# Antibody mutations against a bacterial HEAT repeat protein

The target was a bacterial HEAT repeat domain-containing protein, or possibly a single domain of it.

Target sequence: MRRAVTEGLRIWTSRDYFKQHPEIAVQLLSKLNDDESEYVRKSVGNALKDISKKHEKLVINELEQWDLSKKTINQVYKYAMKYIQKKGGHAL

The site lay in the C-terminal half of this sequence, across two helical stretches, the loop joining them and the tail that follows. The binder was an antibody Fv, made of a heavy variable domain (VH) and a light one (VL).

Starting design: VH: QVQLVQSGAEVKKPGASVKVSCKAFGYTFTGYYMHWVRQAPGQGLEWVGWIVPNDGITRYAQKFQGRVTMTRDTSISTAYMELSRLRSDDTAVYYCARLNPELGGAAFAYWGQGTMVTVSS VL: DIQMTQSPSSVSASVGDRVTIACQASQSIGNNLNWYQQRPGKAPQLLIYKASTLASGVPSRFSGSGSGTDFTLTINSLQPEDFATYYCQQKYYSDRTFGGGTKLEIK

Residues are numbered sequentially along each chain, not by an antibody scheme. All structures and effects described here were predicted by a structural model, so they are plausible but untested by experiment.

On the target, the helix from Glu56 to Gln65 mixed charged side chains, such as Lys57 and Glu64, with the hydrophobic Ile60 and Leu63. A loop carrying Asp67 and Leu68 led to the next helical stretch, which presented Asn74, Tyr77, Met81 and Gln85. In the starting design, VH made most of the contacts through its complementarity-determining regions (CDRs). Each mutant was built on the current lead, the best design up to that point, and compared with it.

## VH D55S

Replacing VH Asp55 in CDR-H2 with serine reduced predicted binding. The aspartate had rested against target Tyr77 and formed a hydrogen bond with it, whereas the serine could not be placed reliably in the model. A carboxylate is a good acceptor for a tyrosine hydroxyl, and the shorter, neutral serine may have been a poor substitute, although without a dependable structure this remained a guess. The starting design stayed the current lead.

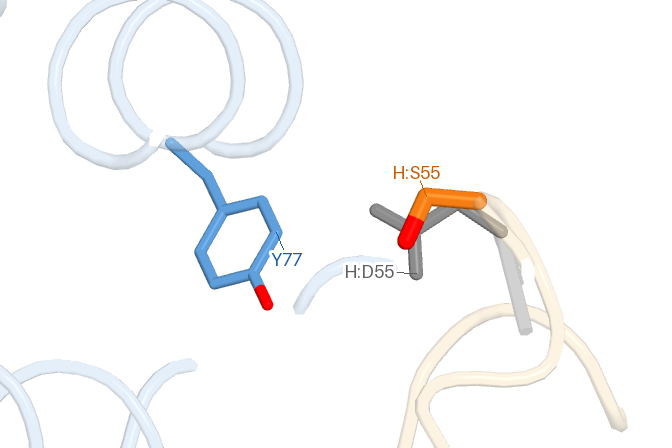
VH D55S beside target Tyr77, with the old side chain in gray, the new one in orange and the target in blue. The close-ups each come from a single predicted structure, whose polar contacts are dashed; the text follows the consensus of the predictions, so the two can differ.

## VH P101I

Predicted binding improved when VH Pro101 in CDR-H3 became isoleucine. Proline had lain against target Gln65 at the end of the helix. Isoleucine kept that contact and also reached target Asp67 in the adjoining loop.

Even polar residues have carbon atoms that a hydrophobic side chain can cover, and the branched isoleucine probably covered more of this surface than the compact proline ring. Lifting proline's constraint on the backbone may also have helped. This mutant became the current lead.

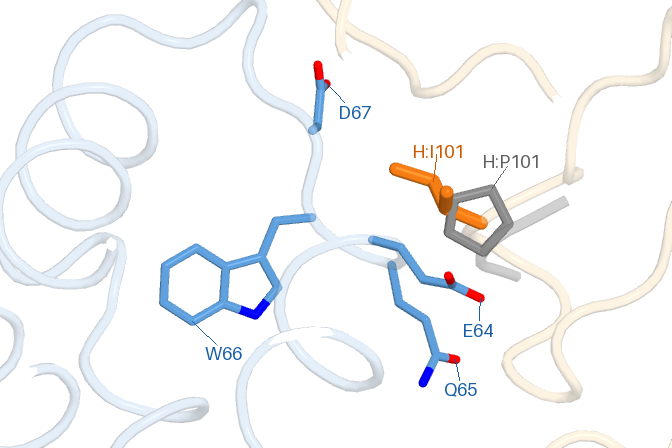
VH P101I with target Glu64, Gln65, Trp66 and Asp67.

## VL K91A

The mutation of VL Lys91 in CDR-L3 to alanine improved predicted binding. Lysine had only grazed target Asn61 and Gln65, while alanine formed a hydrogen bond to Asn61 through its backbone. Elsewhere, VL Ser94 gained contact with target Ile60 and a hydrogen bond to target Glu64, and VH Tyr33 settled against target Leu68.

A long, charged side chain is costly to hold at an interface if it finds no good partner. Trimming it probably let the surrounding loops sit closer to the helix. K91A was carried forward alongside VH P101I.

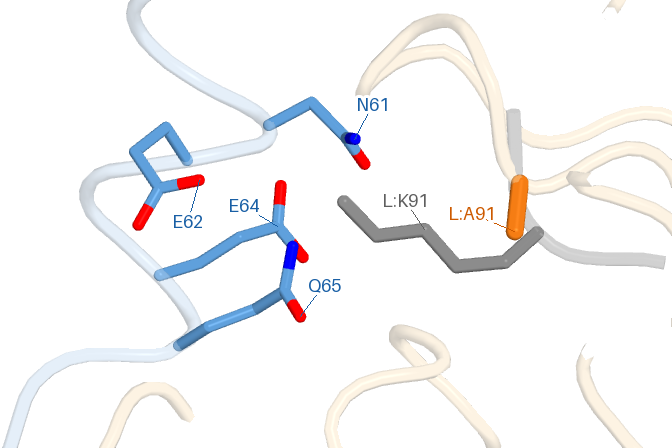
VL K91A with target Asn61, Glu62, Glu64 and Gln65.

## VH I57Q

With glutamine in place of VH Ile57 in CDR-H2, predicted binding was reduced. Isoleucine had touched both Met81 and Gln85 of the target, but glutamine kept only Gln85. Beyond the lost packing, the mutation put a polar amide near a hydrophobic methionine, where it may have shed water without gaining a hydrogen bond in return. The current lead kept its isoleucine.

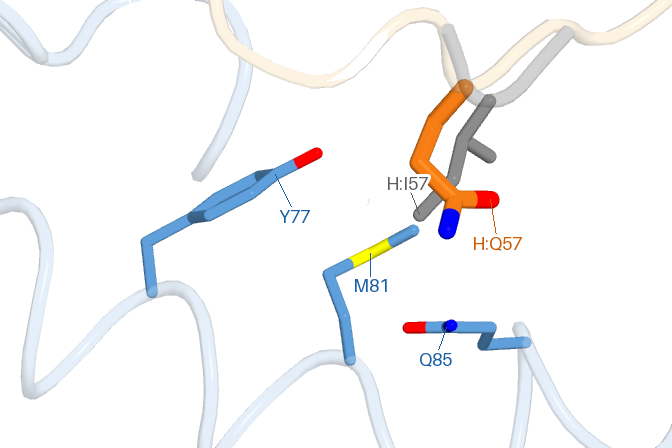
VH I57Q with target Tyr77, Met81 and Gln85.

## VH Y33F

Changing VH Tyr33 in CDR-H1 to phenylalanine improved predicted binding. The tyrosine had nestled among target Leu63, Glu64, Leu68 and Tyr77. Phenylalanine retained all of these neighbours and added target Ile60. Around it, VH Tyr32 came against target Asp67, VH Leu99 met target Gln65, and VH Arg59 formed a hydrogen bond to the backbone of target Ile84. In exchange, VH Arg59 left target Ile60, and VL Ser94 lost its hydrogen bond to target Glu64.

The two side chains differ only by a hydroxyl. In this largely hydrophobic patch, removing it probably spared the cost of burying a polar group while preserving the ring's packing. Y33F joined VH P101I and VL K91A in the current lead.

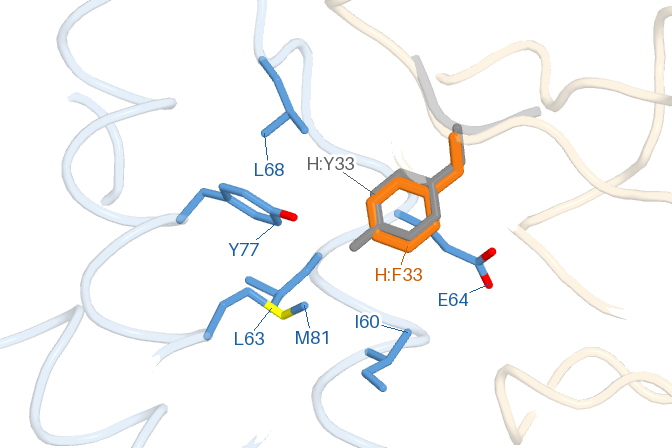
VH Y33F with target Ile60, Leu63, Glu64, Leu68, Tyr77 and Met81.

## VL D95P

Predicted binding was essentially unchanged when VL Asp95 in CDR-L3 became proline. Aspartate had lain against target Lys57 and formed a salt bridge with it, while proline made no lasting contact. Other contacts shifted both ways: target Glu64, for example, gained hydrogen bonds from VH Trp50 and VL Ser94 but lost one from VH His35. Either the rearrangement compensated or the salt bridge was worth little, as is common where water competes for the charges. The mutation was not kept.

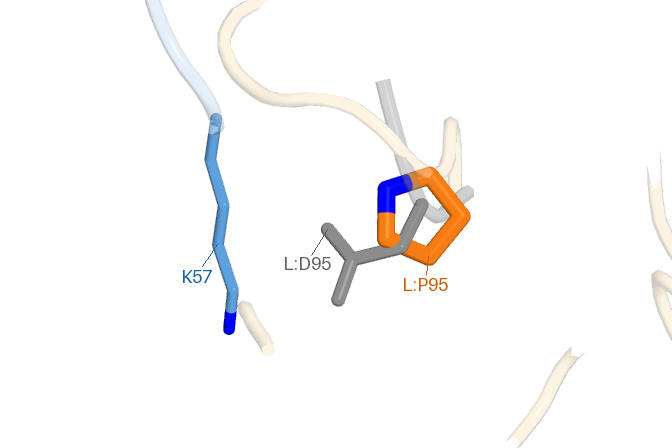
VL D95P beside target Lys57.

## VL R96H

Histidine in place of VL Arg96, also in CDR-L3, left predicted binding about the same. The arginine's salt bridge with target Glu64 gave way to a hydrogen bond. The backbones of VH Gly105 and Ala106 gained hydrogen bonds to target Gln65, which lost its contact with VH Leu99, and VL Ser94 bonded to the backbone of target Lys57. Neutral polar contacts apparently served as well as the charge pair. The current lead stood.

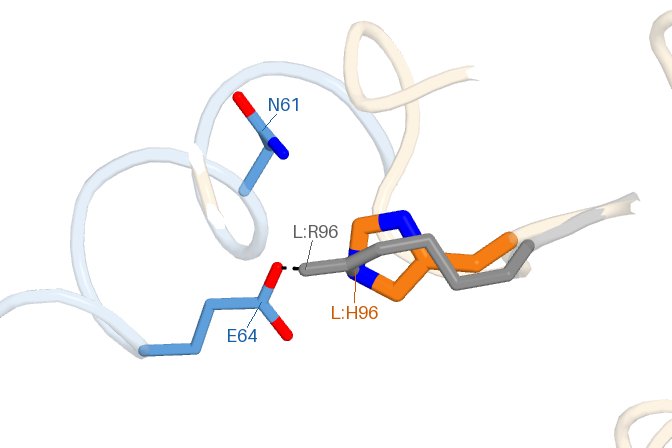
VL R96H with target Asn61 and Glu64.

## VH Y32H

Exchanging VH Tyr32 in CDR-H1 for histidine made little difference to predicted binding. Tyrosine had leaned on target Asp67, whereas the smaller histidine ring only brushed it. That this contact could fade without a clear penalty suggested it contributed little. Tyrosine was retained.

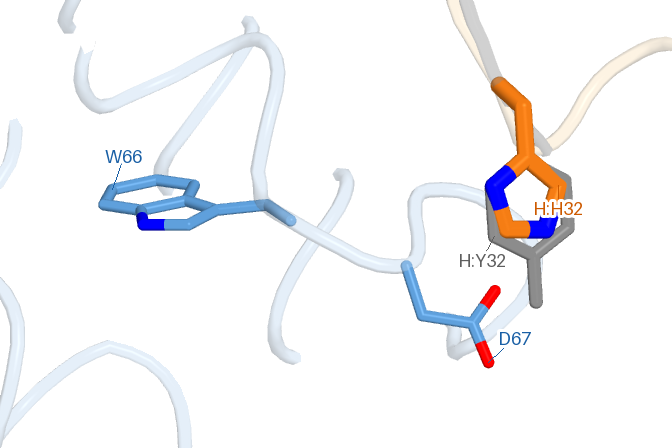
VH Y32H with target Trp66 and Asp67.

## VL R96P

When VL Arg96 became proline, predicted binding was effectively unchanged. The salt bridge with target Glu64 disappeared, and proline found no stable contact of its own. Target Gln65 again gained a hydrogen bond from the backbone of VH Ala106 and lost contact with VH Leu99. Together with the histidine mutant, this implied that neither a positive charge nor a direct bond to target Glu64 was required at this position. The current lead kept arginine.

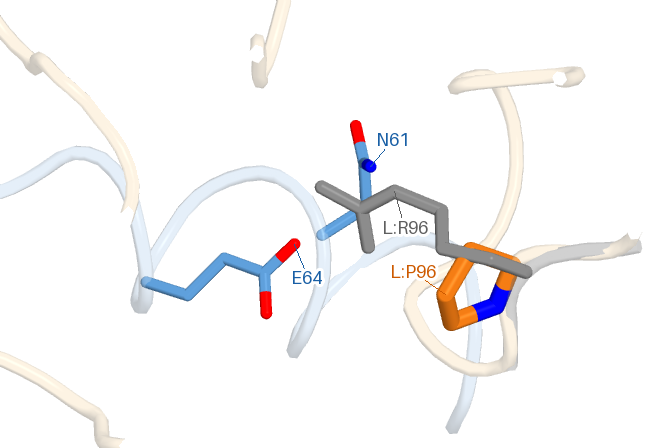
VL R96P with target Asn61 and Glu64.

## VH N54D

The mutation of VH Asn54 in CDR-H2 to aspartate left predicted binding much as it was. Aspartate, nearly identical in shape, preserved the hydrogen bond to target Asn74 and added a salt bridge with target Lys78. A charged group is harder to pull away from water than an amide, and that cost may have cancelled the new attraction. The mutation was not carried forward.

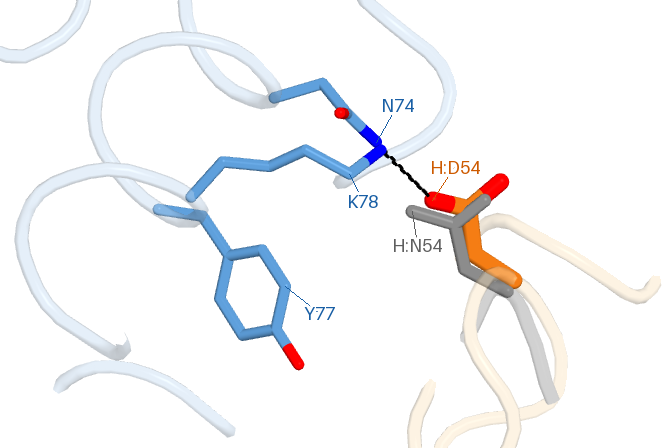
VH N54D with target Asn74, Tyr77 and Lys78.

## VH F33Q

Replacing VH Phe33 in CDR-H1 with glutamine greatly reduced predicted binding. The ring had contacted target Ile60, Leu63, Glu64, Leu68 and Tyr77, and glutamine held on to Glu64 alone. Although the backbone of VL Tyr92 gained a hydrogen bond to target Asn61, VH Tyr32 left target Asp67, and the hydrogen bonds from VH His35 to target Glu64 and from VH Arg59 to target Ile84 were lost.

At this position, phenylalanine ranked above tyrosine and far above glutamine. The likely reason was that the patch favored a broad, nonpolar surface, which a flexible amide could not supply. Phenylalanine stayed in the current lead.

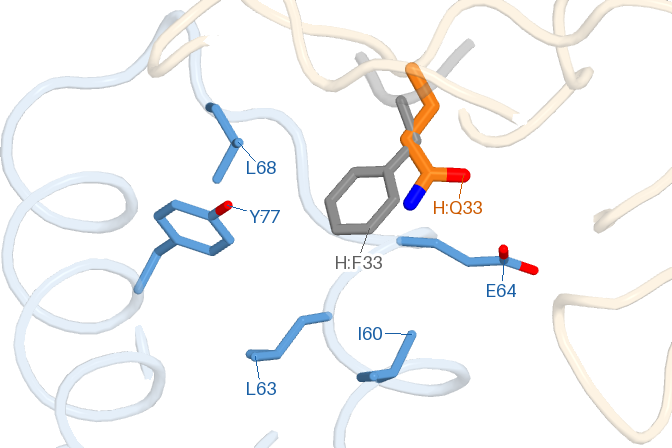
VH F33Q with target Ile60, Leu63, Glu64, Leu68 and Tyr77.

## VL Y93Q

Predicted binding held roughly steady with glutamine in place of VL Tyr93 in CDR-L3. Tyrosine had covered target Lys57 and Leu58, while glutamine reached only Lys57. Among other shifts, target Asn61 gained hydrogen bonds from VL Arg96 and the backbone of VL Tyr92, and VH Phe33 lost contact with target Ile60. The new polar contacts may have offset the lost packing. The current lead was retained.

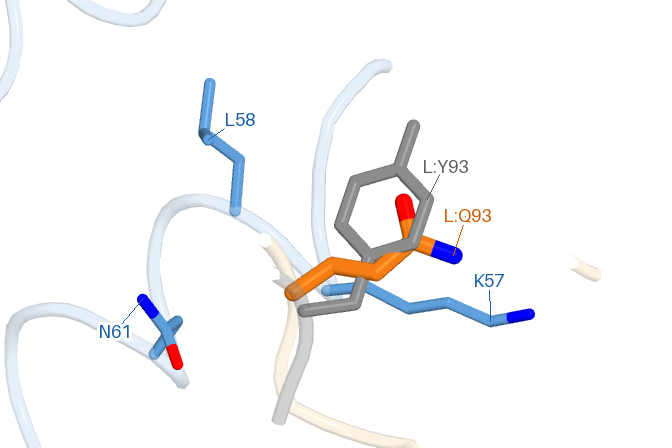
VL Y93Q with target Lys57, Leu58 and Asn61.

## VH T58Y

Enlarging VH Thr58 in CDR-H2 to tyrosine had no clear effect on predicted binding. Threonine had formed a hydrogen bond to the backbone of target Gly89. Tyrosine bonded to that backbone through its own and spread across target Gly89, His90 and Ala91. These residues lay in the target's tail, and since chain ends are often mobile, packing against them may have earned little. The mutation was set aside.

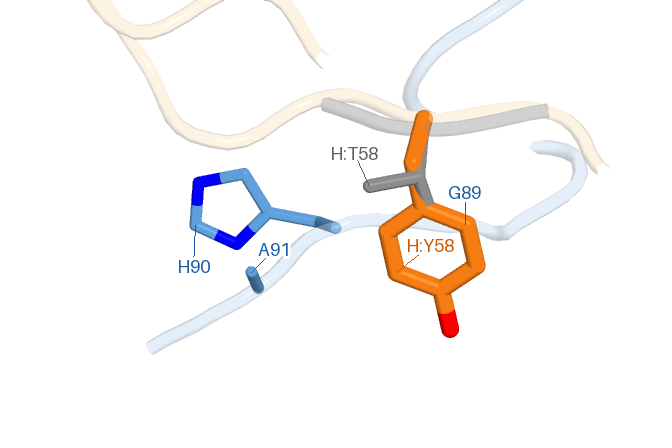
VH T58Y with target Gly89, His90 and Ala91.

## VH I57A

Shortening VH Ile57 in CDR-H2 to alanine left predicted binding about unchanged. Like glutamine, alanine kept contact with target Gln85 and lost Met81. VH Asp55 gained a hydrogen bond to target Gln85, while VH Arg59 lost its bond to target Ile84 and came near the similarly charged target Lys57.

Because alanine gave up target Met81 without a penalty, that loss alone could hardly explain the I57Q result. Glutamine's polar bulk was the likelier problem, though alanine may also have benefited from its neighbour's new hydrogen bond. Isoleucine remained in place.

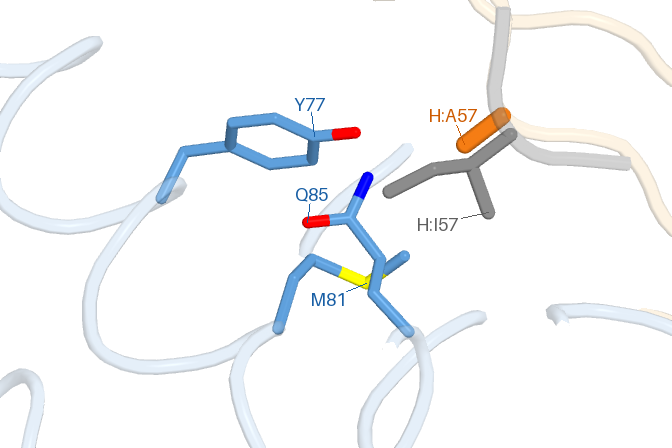
VH I57A with target Tyr77, Met81 and Gln85.

## VL Y93L

With VL Tyr93 changed to leucine, predicted binding was comparable to that of the current lead. Leucine touched target Lys57 and Leu58, just as tyrosine had. Changes elsewhere included new hydrogen bonds from the binder's backbone to target Asn61 and Gln65, and the loss of a salt bridge between VL Asp1 and target Lys57. Since aromatic, polar and aliphatic side chains all fared alike, this position appeared permissive. The mutation was not adopted.

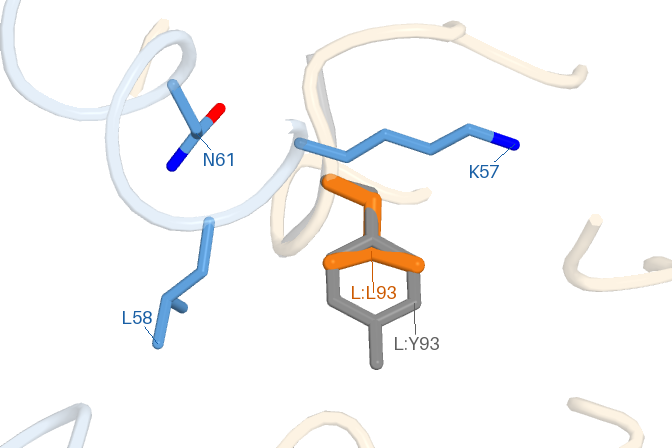
VL Y93L with target Lys57, Leu58 and Asn61.

## VH Y33F + VH P101I + VL K91A

The best design overall combined these three mutations. Its predicted binding was greatly improved over the starting design, and its interface was modelled with confidence.

Final design: VH: QVQLVQSGAEVKKPGASVKVSCKAFGYTFTGYFMHWVRQAPGQGLEWVGWIVPNDGITRYAQKFQGRVTMTRDTSISTAYMELSRLRSDDTAVYYCARLNIELGGAAFAYWGQGTMVTVSS VL: DIQMTQSPSSVSASVGDRVTIACQASQSIGNNLNWYQQRPGKAPQLLIYKASTLASGVPSRFSGSGSGTDFTLTINSLQPEDFATYYCQQAYYSDRTFGGGTKLEIK

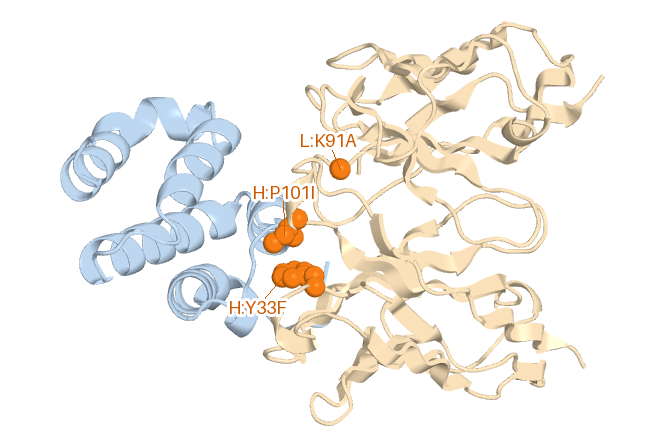
The whole final complex, with the target in pale blue, the binder in pale orange and the side chains of VH Y33F + VH P101I + VL K91A as orange spheres.

## What the target wanted from a binder

Most clearly, the predictions favored a nonpolar aromatic ring at VH position 33, set against target Ile60, Leu63, Glu64, Leu68 and Tyr77. They also favored a branched hydrophobic side chain at VH 101, reaching target Gln65 and Asp67, and a small residue at VL 91, whose backbone could then bond to target Asn61. Aspartate was preferred to serine at VH 55, facing target Tyr77, and either isoleucine or alanine suited VH 57.

The substitutions tried at VH 32, 54 and 58 and at VL 93, 95 and 96 made little predicted difference, even when they added or removed a salt bridge or covered more of the target's tail. The choices to avoid, by these predictions, were polar groups facing the hydrophobic surfaces, above all glutamine at VH 33 and also at VH 57, and a long, charged side chain with no partner at VL 91.